# Tuning an antibody against a DUF306 domain protein: worked problems

The target is a bacterial DUF306 domain-containing protein, possibly one domain of a longer chain: MGRGTGDPPINEAWHVVYLAGHPLPRLPNGRVPALRLDGESVRVSGFTGCNRLGGSYLLAGDSLEFIGLTTTRMACSQPGASVEMVLMQNLESVSHWRRKGKELELLDAKGALLVRLAPAEEEKPSS

The binder is an antibody Fv, and its heavy and light chains at the start read: VH: EVQLQQSGPELVQPGASVKISCKTSGYNFLVKGSHWVKQSHGKSLEWIGGILPALDLTSYKQSFKDKATLTVDKSSSTAYMELNSLTSEDSAVYYCATQRLAYWGQGTLVTVSA VL: DILLTQSPAILSVSPGERVSFSCRASQSIDNALHWFQQRINGSPRLLIEYATNLHSGIPSRFSGSGSGTDFTLTINSVESEDIADYYCQQSYDIPWTFGSGTKLEIK

Residues are numbered sequentially along each chain. All structures and effects below are computed from modelled interfaces; no experiment has tested them.

The site on the target combines several surfaces. One helical face offers P79, S82, V83, M85, V86 and Q89. A loop from A20 to P25 is largely nonpolar but includes H22. Nearby lie the basic residues R98, K100 and K110, with the acidic D108. In the starting design, heavy L52, L55 and L57 cover H22, L24, P25, S82 and V83, while heavy R100 pairs with D108. Light D30, E49 and D93 face the basic residues, and light Y50 rests against K110, G111 and A112.

Each candidate below is built on the working design, meaning the best one so far.

## 1. Light I94R

Problem: In light CDR-L3, a nonpolar side chain gives way to a long, positively charged one. What does light I94R do to binding?

Solution: Nothing notable; predicted binding holds steady, and the working design stays unchanged. I94 has no lasting contact with the target. R94 gains a hydrogen bond to the backbone of target G21. That bond seems to add little, perhaps because holding a flexible, charged side chain in place offsets it.

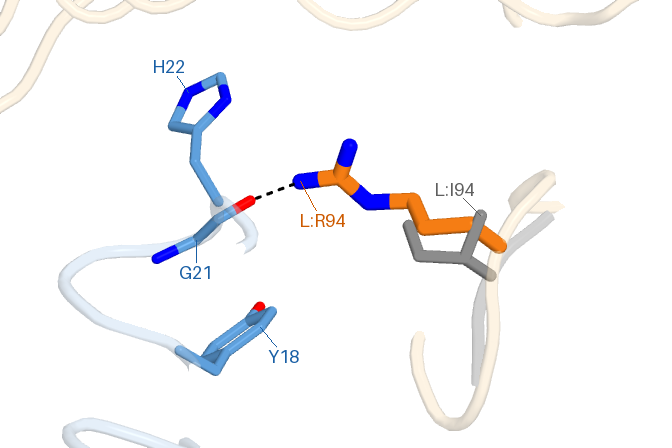
Light I94R beside target Y18, G21 and H22, with the old side chain in gray, the new one in orange and the target in blue. Throughout, dashed lines are the polar contacts of just the one model drawn; the text goes by what most predictions agree on, which may be fewer bonds.

## 2. Heavy G33N/light N31T/light Y92H

Problem: Three replacements arrive together, in heavy CDR-H1, light CDR-L1 and light CDR-L3. Does heavy G33N/light N31T/light Y92H improve binding to the target?

Solution: Yes, the predicted gain is large, and this becomes the working design. Heavy G33 has no side chain to offer; N33 hydrogen-bonds to target H22 and to the backbone of A20. The light chain gives up contacts: T31 loses N31's bond to the K110 backbone, and H92 only grazes K100, where Y92 lay against R98 and K100. Elsewhere, heavy V31 now meets Q89 and light D30 also pairs with K100. The polar N33 is a plausible contributor, but this trio cannot separate the effects.

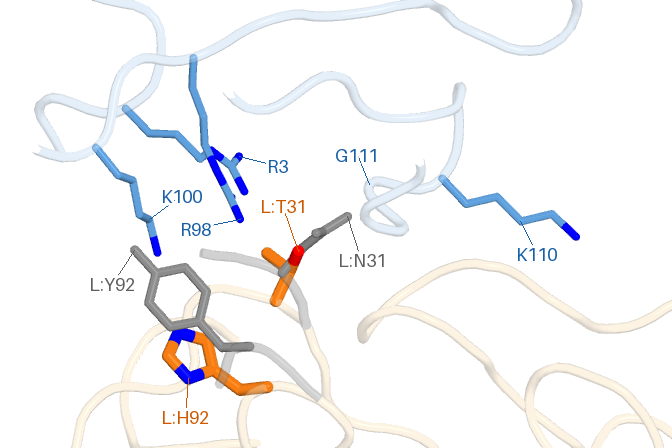
Light Y92H and N31T near target R3, R98, K100, K110 and G111.

## 3. Heavy S59T

Problem: In heavy CDR-H2, one small hydroxyl side chain replaces another. With respect to the target, would you kindly let me know whether the heavy S59T variant is predicted to be an improvement on the working design?

Solution: No, it is roughly equal, and S59 stays. Both residues hydrogen-bond to target H22, as expected when the hydroxyl is kept. The model also loses the salt bridge between heavy R100 and target D108, yet the ranking hardly moves; the contacts do not explain why.

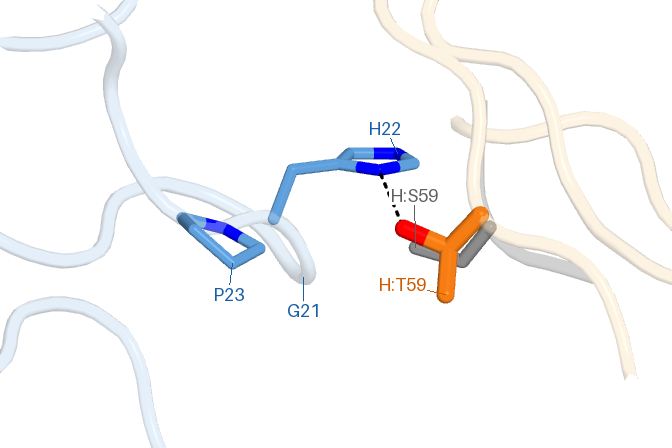
Heavy S59T near target G21, H22 and P23.

## 4. Heavy V31Q/heavy L57M/light Y50I

Problem: This candidate changes CDR-H1, CDR-H2 and CDR-L2 at once. Would the heavy V31Q/heavy L57M/light Y50I variant bind the target less well than the working design?

Solution: Yes, far less well by prediction, so it is set aside. Before the change, V31 touches M85 and Q89, L57 covers H22 and P25, and Y50 lies against K110, G111 and A112. The model cannot place the three new side chains reliably, so their contacts cannot be read. Losing Y50's aromatic ring and putting a polar Q31 by M85 may both hurt, but the shares are unknown.

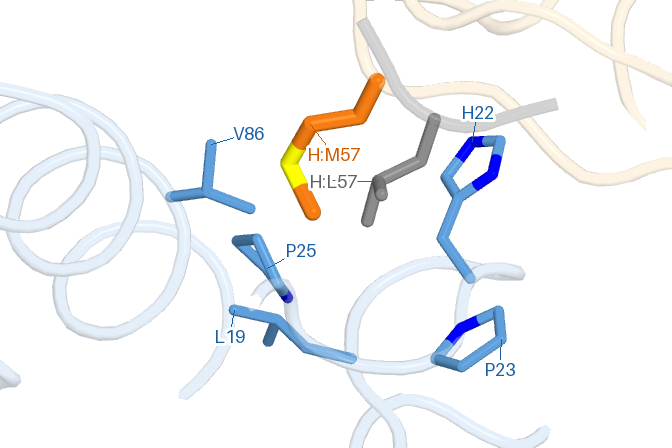
Heavy L57M near target L19, H22, P23, P25 and V86.

## 5. Heavy L57R

Problem: A nonpolar CDR-H2 side chain becomes long and positively charged. Does the heavy L57R variant outperform the working design at binding?

Solution: No, it is predicted to underperform, and L57 remains. R57 still touches target H22 and P25, and even adds a hydrogen bond to the backbone of P23. A likely reason for the loss is that a charged group is costly to bury beside nonpolar P25, more than the new bond repays.

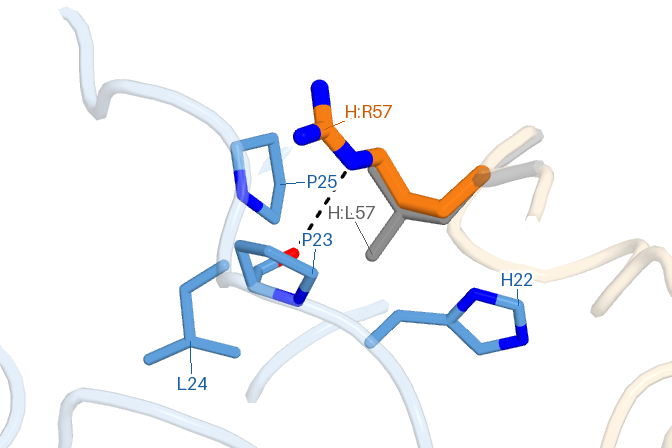
Heavy L57R near target H22, P23, L24 and P25.

## 6. Heavy N33I

Problem: In CDR-H1, a polar amide is exchanged for a branched nonpolar side chain. Classify the effect of heavy N33I on interface affinity: enhancing, neutral, or detrimental?

Solution: Detrimental, and strongly so by prediction; N33 is kept. N33 hydrogen-bonds to target H22 and to the backbone of A20. Isoleucine's side chain can form neither bond, which probably accounts for much of the loss, although the model gives no dependable position for I33. As a single replacement, this is direct support for N33.

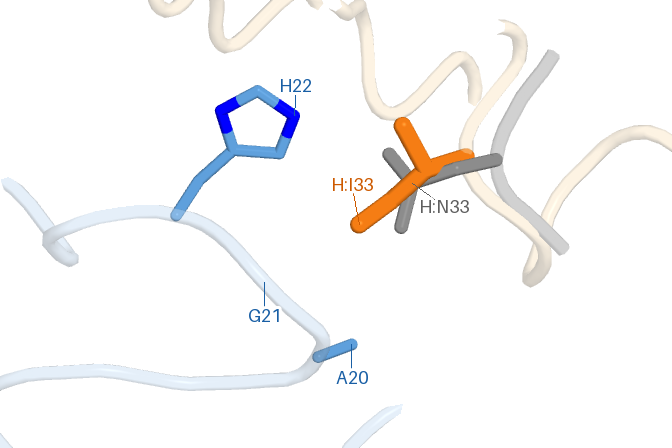
Heavy N33I near target A20, G21 and H22.

## 7. Light H92G

Problem: In CDR-L3, the replacement removes an entire side chain. What does light H92G do to binding?

Solution: Nothing notable; binding is predicted to hold steady, and H92 stays. H92 makes only marginal contact with target K100, and G92 makes none that lasts. There is probably little here to lose.

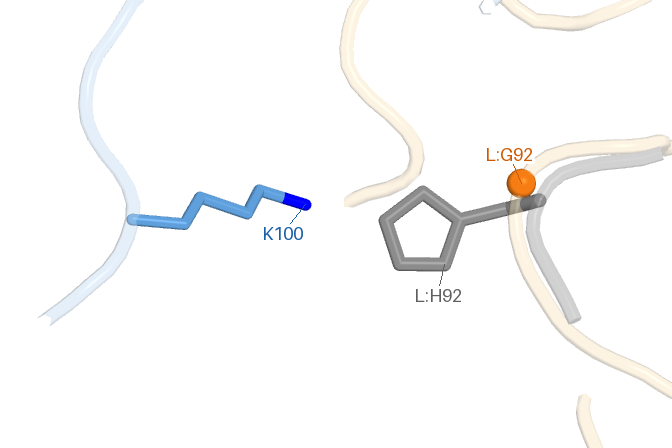
Light H92G near target K100.

## 8. Light T52N/light D93S/light I94R

Problem: One replacement falls in CDR-L2 and two in CDR-L3, one of which removes a negative charge. Does light T52N/D93S/I94R improve binding to the target?

Solution: Yes, binding is predicted to be better, and all three replacements are carried forward. Only R94 gains a direct contact, a hydrogen bond to the backbone of target G21. Positions 52 and 93 have no lasting target contact before or after. Since I94R alone was neutral on an earlier background, the bond is not a sufficient explanation, and the source of the gain stays open.

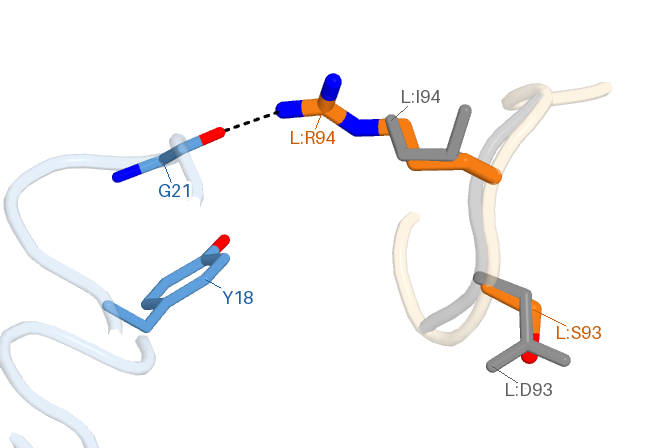
Light I94R and D93S near target Y18 and G21.

## 9. Heavy Q99L

Problem: In CDR-H3, a polar side chain becomes a nonpolar one of similar size. With respect to the target, would you kindly let me know whether the heavy Q99L variant is predicted to be an improvement on the working design?

Solution: Yes, an improvement, and L99 joins the working design. Neither Q99 nor L99 holds a contact with the target. The visible change is elsewhere: heavy L30 now rests against target M85, a favorable nonpolar pairing. The effect may therefore be indirect, but the contacts do not show how position 99 produces it.

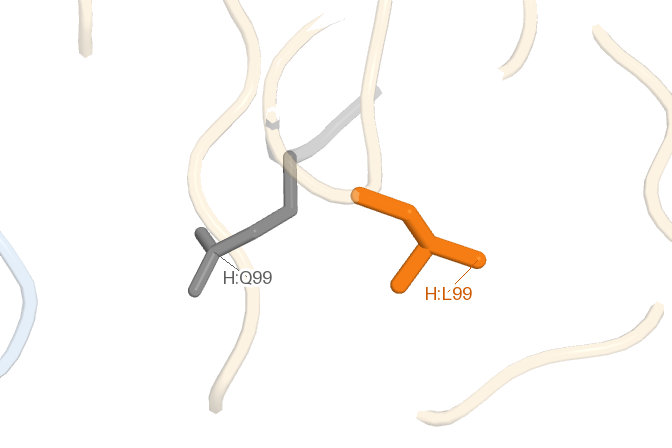
Heavy Q99L, with no target residue close enough to be drawn.

## 10. Heavy L55W

Problem: A CDR-H2 leucine becomes the much larger, aromatic tryptophan. Would the heavy L55W variant bind the target less well than the working design?

Solution: Yes, less well by prediction, so L55 stays. L55 sits against target S82 and V83; W55 reaches those two and also P25 and V86. More contact does not bring a better ranking here. The likely reason is bulk: the larger side chain may fit this spot only at some cost.

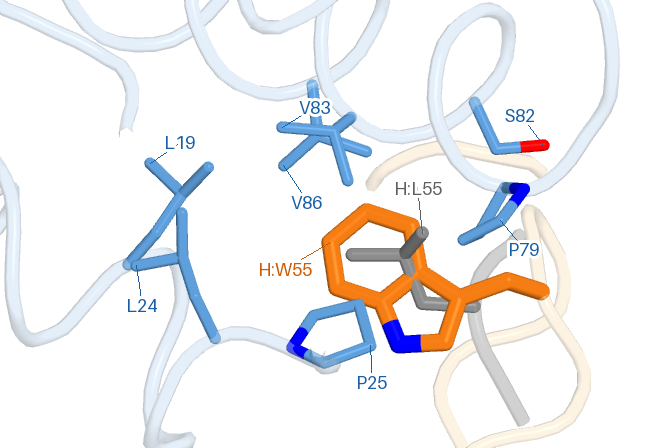
Heavy L55W near target L19, L24, P25, P79, S82, V83 and V86.

## 11. Heavy L55F/heavy T58W/light D30N

Problem: Two aromatic replacements in CDR-H2 join one in CDR-L1 that removes a negative charge. Does the heavy L55F/heavy T58W/light D30N variant outperform the working design at binding?

Solution: No, it is predicted to underperform by a wide margin and is not adopted. F55 extends from S82 and V83 to L19, P25 and V86, while position 58 only brushes H22 either way. D30 has salt bridges to target R98 and K100; the uncharged N30 keeps just a faint contact with R98. Losing that charge pairing probably hurts, though the three effects are mixed.

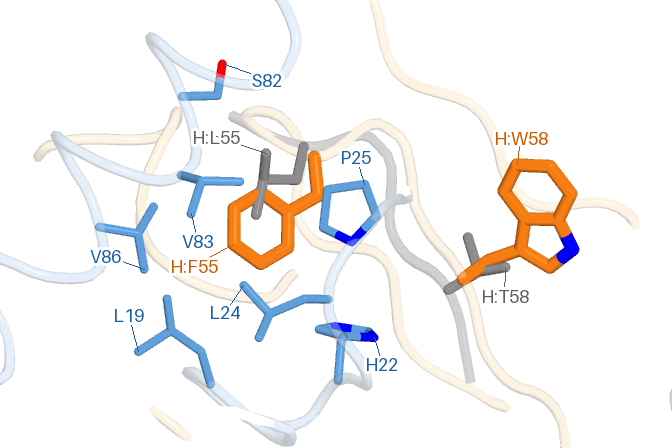
Heavy L55F and T58W near target L19, H22, L24, P25, S82, V83 and V86.

## 12. Heavy L55F

Problem: The CDR-H2 phenylalanine is now tried alone. Classify the effect of heavy L55F on interface affinity: enhancing, neutral, or detrimental?

Solution: Detrimental by prediction, so L55 stays. F55 again adds L19, P25 and V86 to the contacts with S82 and V83, but heavy L57 loses its contact with P25. The bulkier ring may be displacing its neighbor. The previous candidate fared worse still, which suggests that T58W, D30N or both add harm of their own.

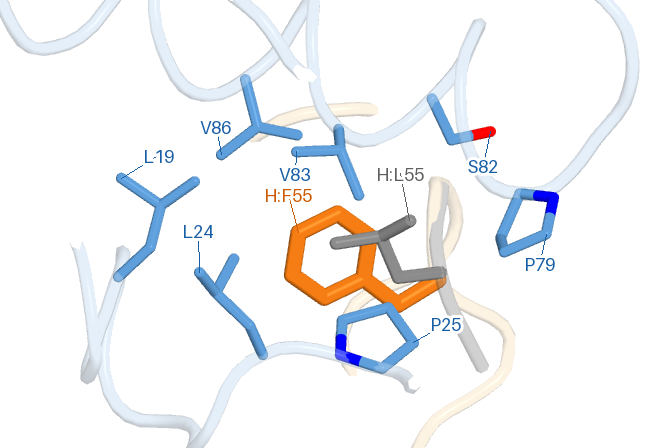
Heavy L55F near target L19, L24, P25, P79, S82, V83 and V86.

## 13. Light R94T

Problem: In CDR-L3, the long charged side chain is cut back to a small polar one. What does light R94T do to binding?

Solution: Nothing notable; predicted binding holds steady, and R94 is kept. T94 loses the hydrogen bond to the backbone of target G21, and heavy V31 loses its contact with V86. The ranking barely responds, so the R94 bond again appears to carry little weight.

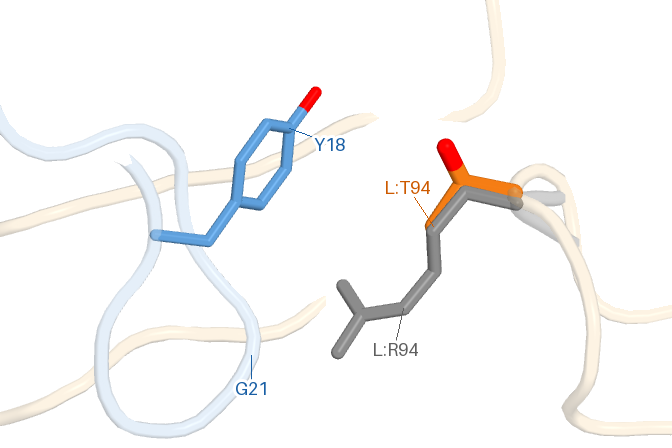
Light R94T near target Y18 and G21.

## 14. Heavy L52F/heavy L57V/heavy T58I

Problem: Three CDR-H2 positions change together, all to nonpolar side chains. Does heavy L52F/L57V/T58I improve binding to the target?

Solution: No, it is predicted to make binding worse, and it is dropped. F52 leaves target H22 for A20 and V86. V57 keeps H22 and P25, and I58 only skims H22, as T58 does. Heavy L30 and V31 both lose M85, and V31 also loses V86. The larger F52 may crowd this nonpolar patch, but the candidate does not isolate it.

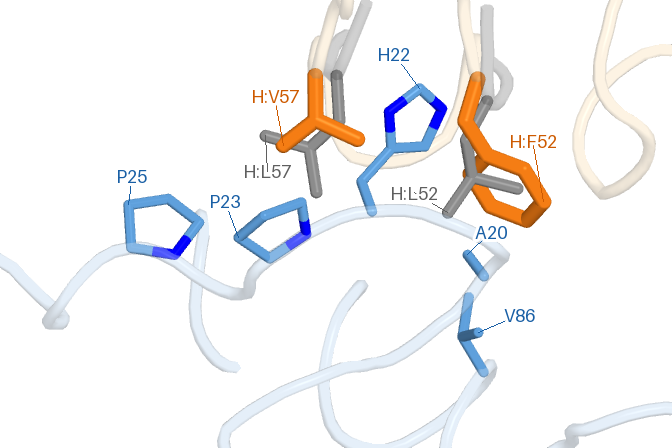
Heavy L52F and L57V near target A20, H22, P23, P25 and V86.

## 15. Heavy S59Q/heavy R100H/light Y50R

Problem: The replacements fall in CDR-H2, CDR-H3 and CDR-L2. With respect to the target, would you kindly let me know whether the heavy S59Q/heavy R100H/light Y50R variant is predicted to be an improvement on the working design?

Solution: No, a step backward, and none is kept. Q59 trades the hydrogen bond to H22 for one to the backbone of G21, while still touching H22. H100 keeps A112 but loses R100's salt bridge with D108. R50 keeps K110 and G111 but loses A112. Placing R50's positive charge beside K110 is probably unfavorable, though the three shares cannot be separated.

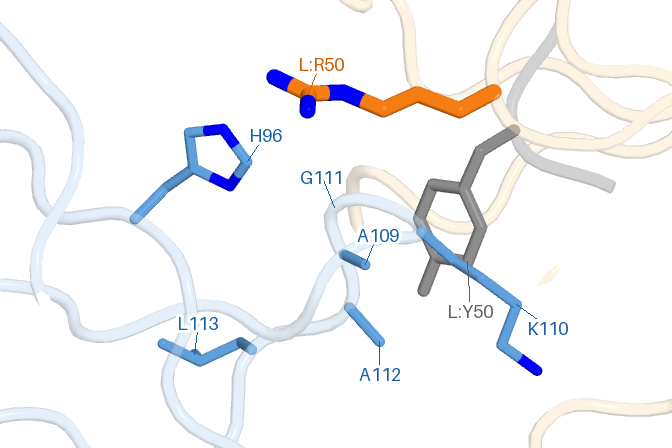
Light Y50R near target H96, A109, K110, G111, A112 and L113.

## 16. Heavy L30A/light D30E/light N53D

Problem: A CDR-H1 side chain shrinks, a CDR-L1 acid lengthens, and CDR-L2 gains a negative charge. Would the heavy L30A/light D30E/light N53D variant bind the target less well than the working design?

Solution: Yes, less well by prediction, so the working design stands. A30 loses L30's contact with M85. E30 keeps the salt bridge with R98 but not the one with K100. D53 turns a contact with K110 into a salt bridge, which does not rescue the whole. Heavy V31 also loses V86, and R100 loses A112. Less nonpolar contact is a likely factor, but not an isolated one.

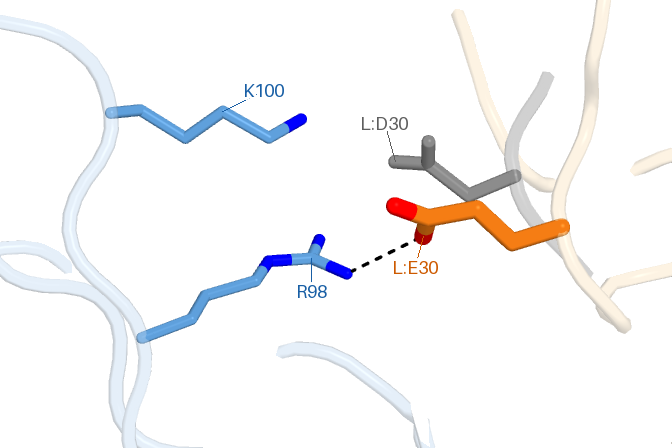
Light D30E near target R98 and K100.

## The final design

The working design is now the overall best, predicted to bind far better than the start. It carries heavy G33N and Q99L with light N31T, T52N, Y92H, D93S and I94R: VH: EVQLQQSGPELVQPGASVKISCKTSGYNFLVKNSHWVKQSHGKSLEWIGGILPALDLTSYKQSFKDKATLTVDKSSSTAYMELNSLTSEDSAVYYCATLRLAYWGQGTLVTVSA VL: DILLTQSPAILSVSPGERVSFSCRASQSIDTALHWFQQRINGSPRLLIEYANNLHSGIPSRFSGSGSGTDFTLTINSVESEDIADYYCQQSHSRPWTFGSGTKLEIK

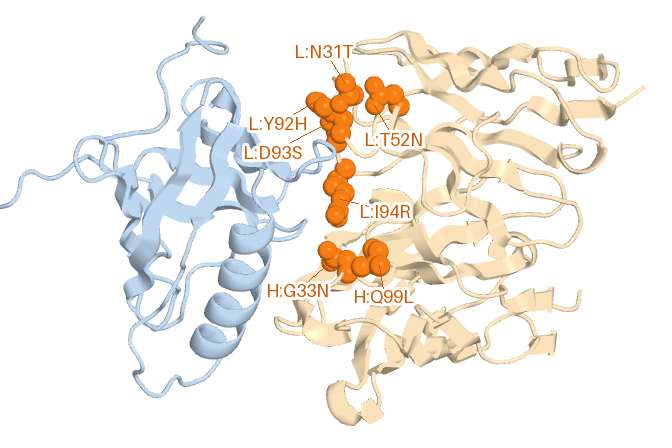
The whole final complex, with the target in pale blue, the binder in pale orange and the side chains that differ from the start as orange spheres.

## What this target wants from a binder

The predictions favor a polar heavy N33, hydrogen-bonded to H22 and the A20 backbone; this is the clearest single lesson. Beside it, heavy L55 should stay a leucine against S82 and V83, since both larger aromatics rank worse despite touching more. Heavy L57 should stay nonpolar near H22 and P25, and arginine there is disfavored. Heavy S59 needs a small hydroxyl side chain for H22, and threonine serves equally well.

Other preferences rest on combined changes and are less certain. Leucine at heavy 30 and 52 and valine at heavy 31 suit the nonpolar surface around M85 and V86 and the neighboring H22. Light D30 suits R98 and K100, heavy R100 suits D108, and light Y50 suits K110, G111 and A112. Light E49 also pairs with K110, but is never varied.

Light 92 and 94 tolerate change, so they are poor places to expect large gains. The main things to avoid are extra bulk at heavy 55, charge at heavy 57 and loss of the polar group at heavy 33. More contacts, or one more hydrogen bond, do not by themselves predict a better binder.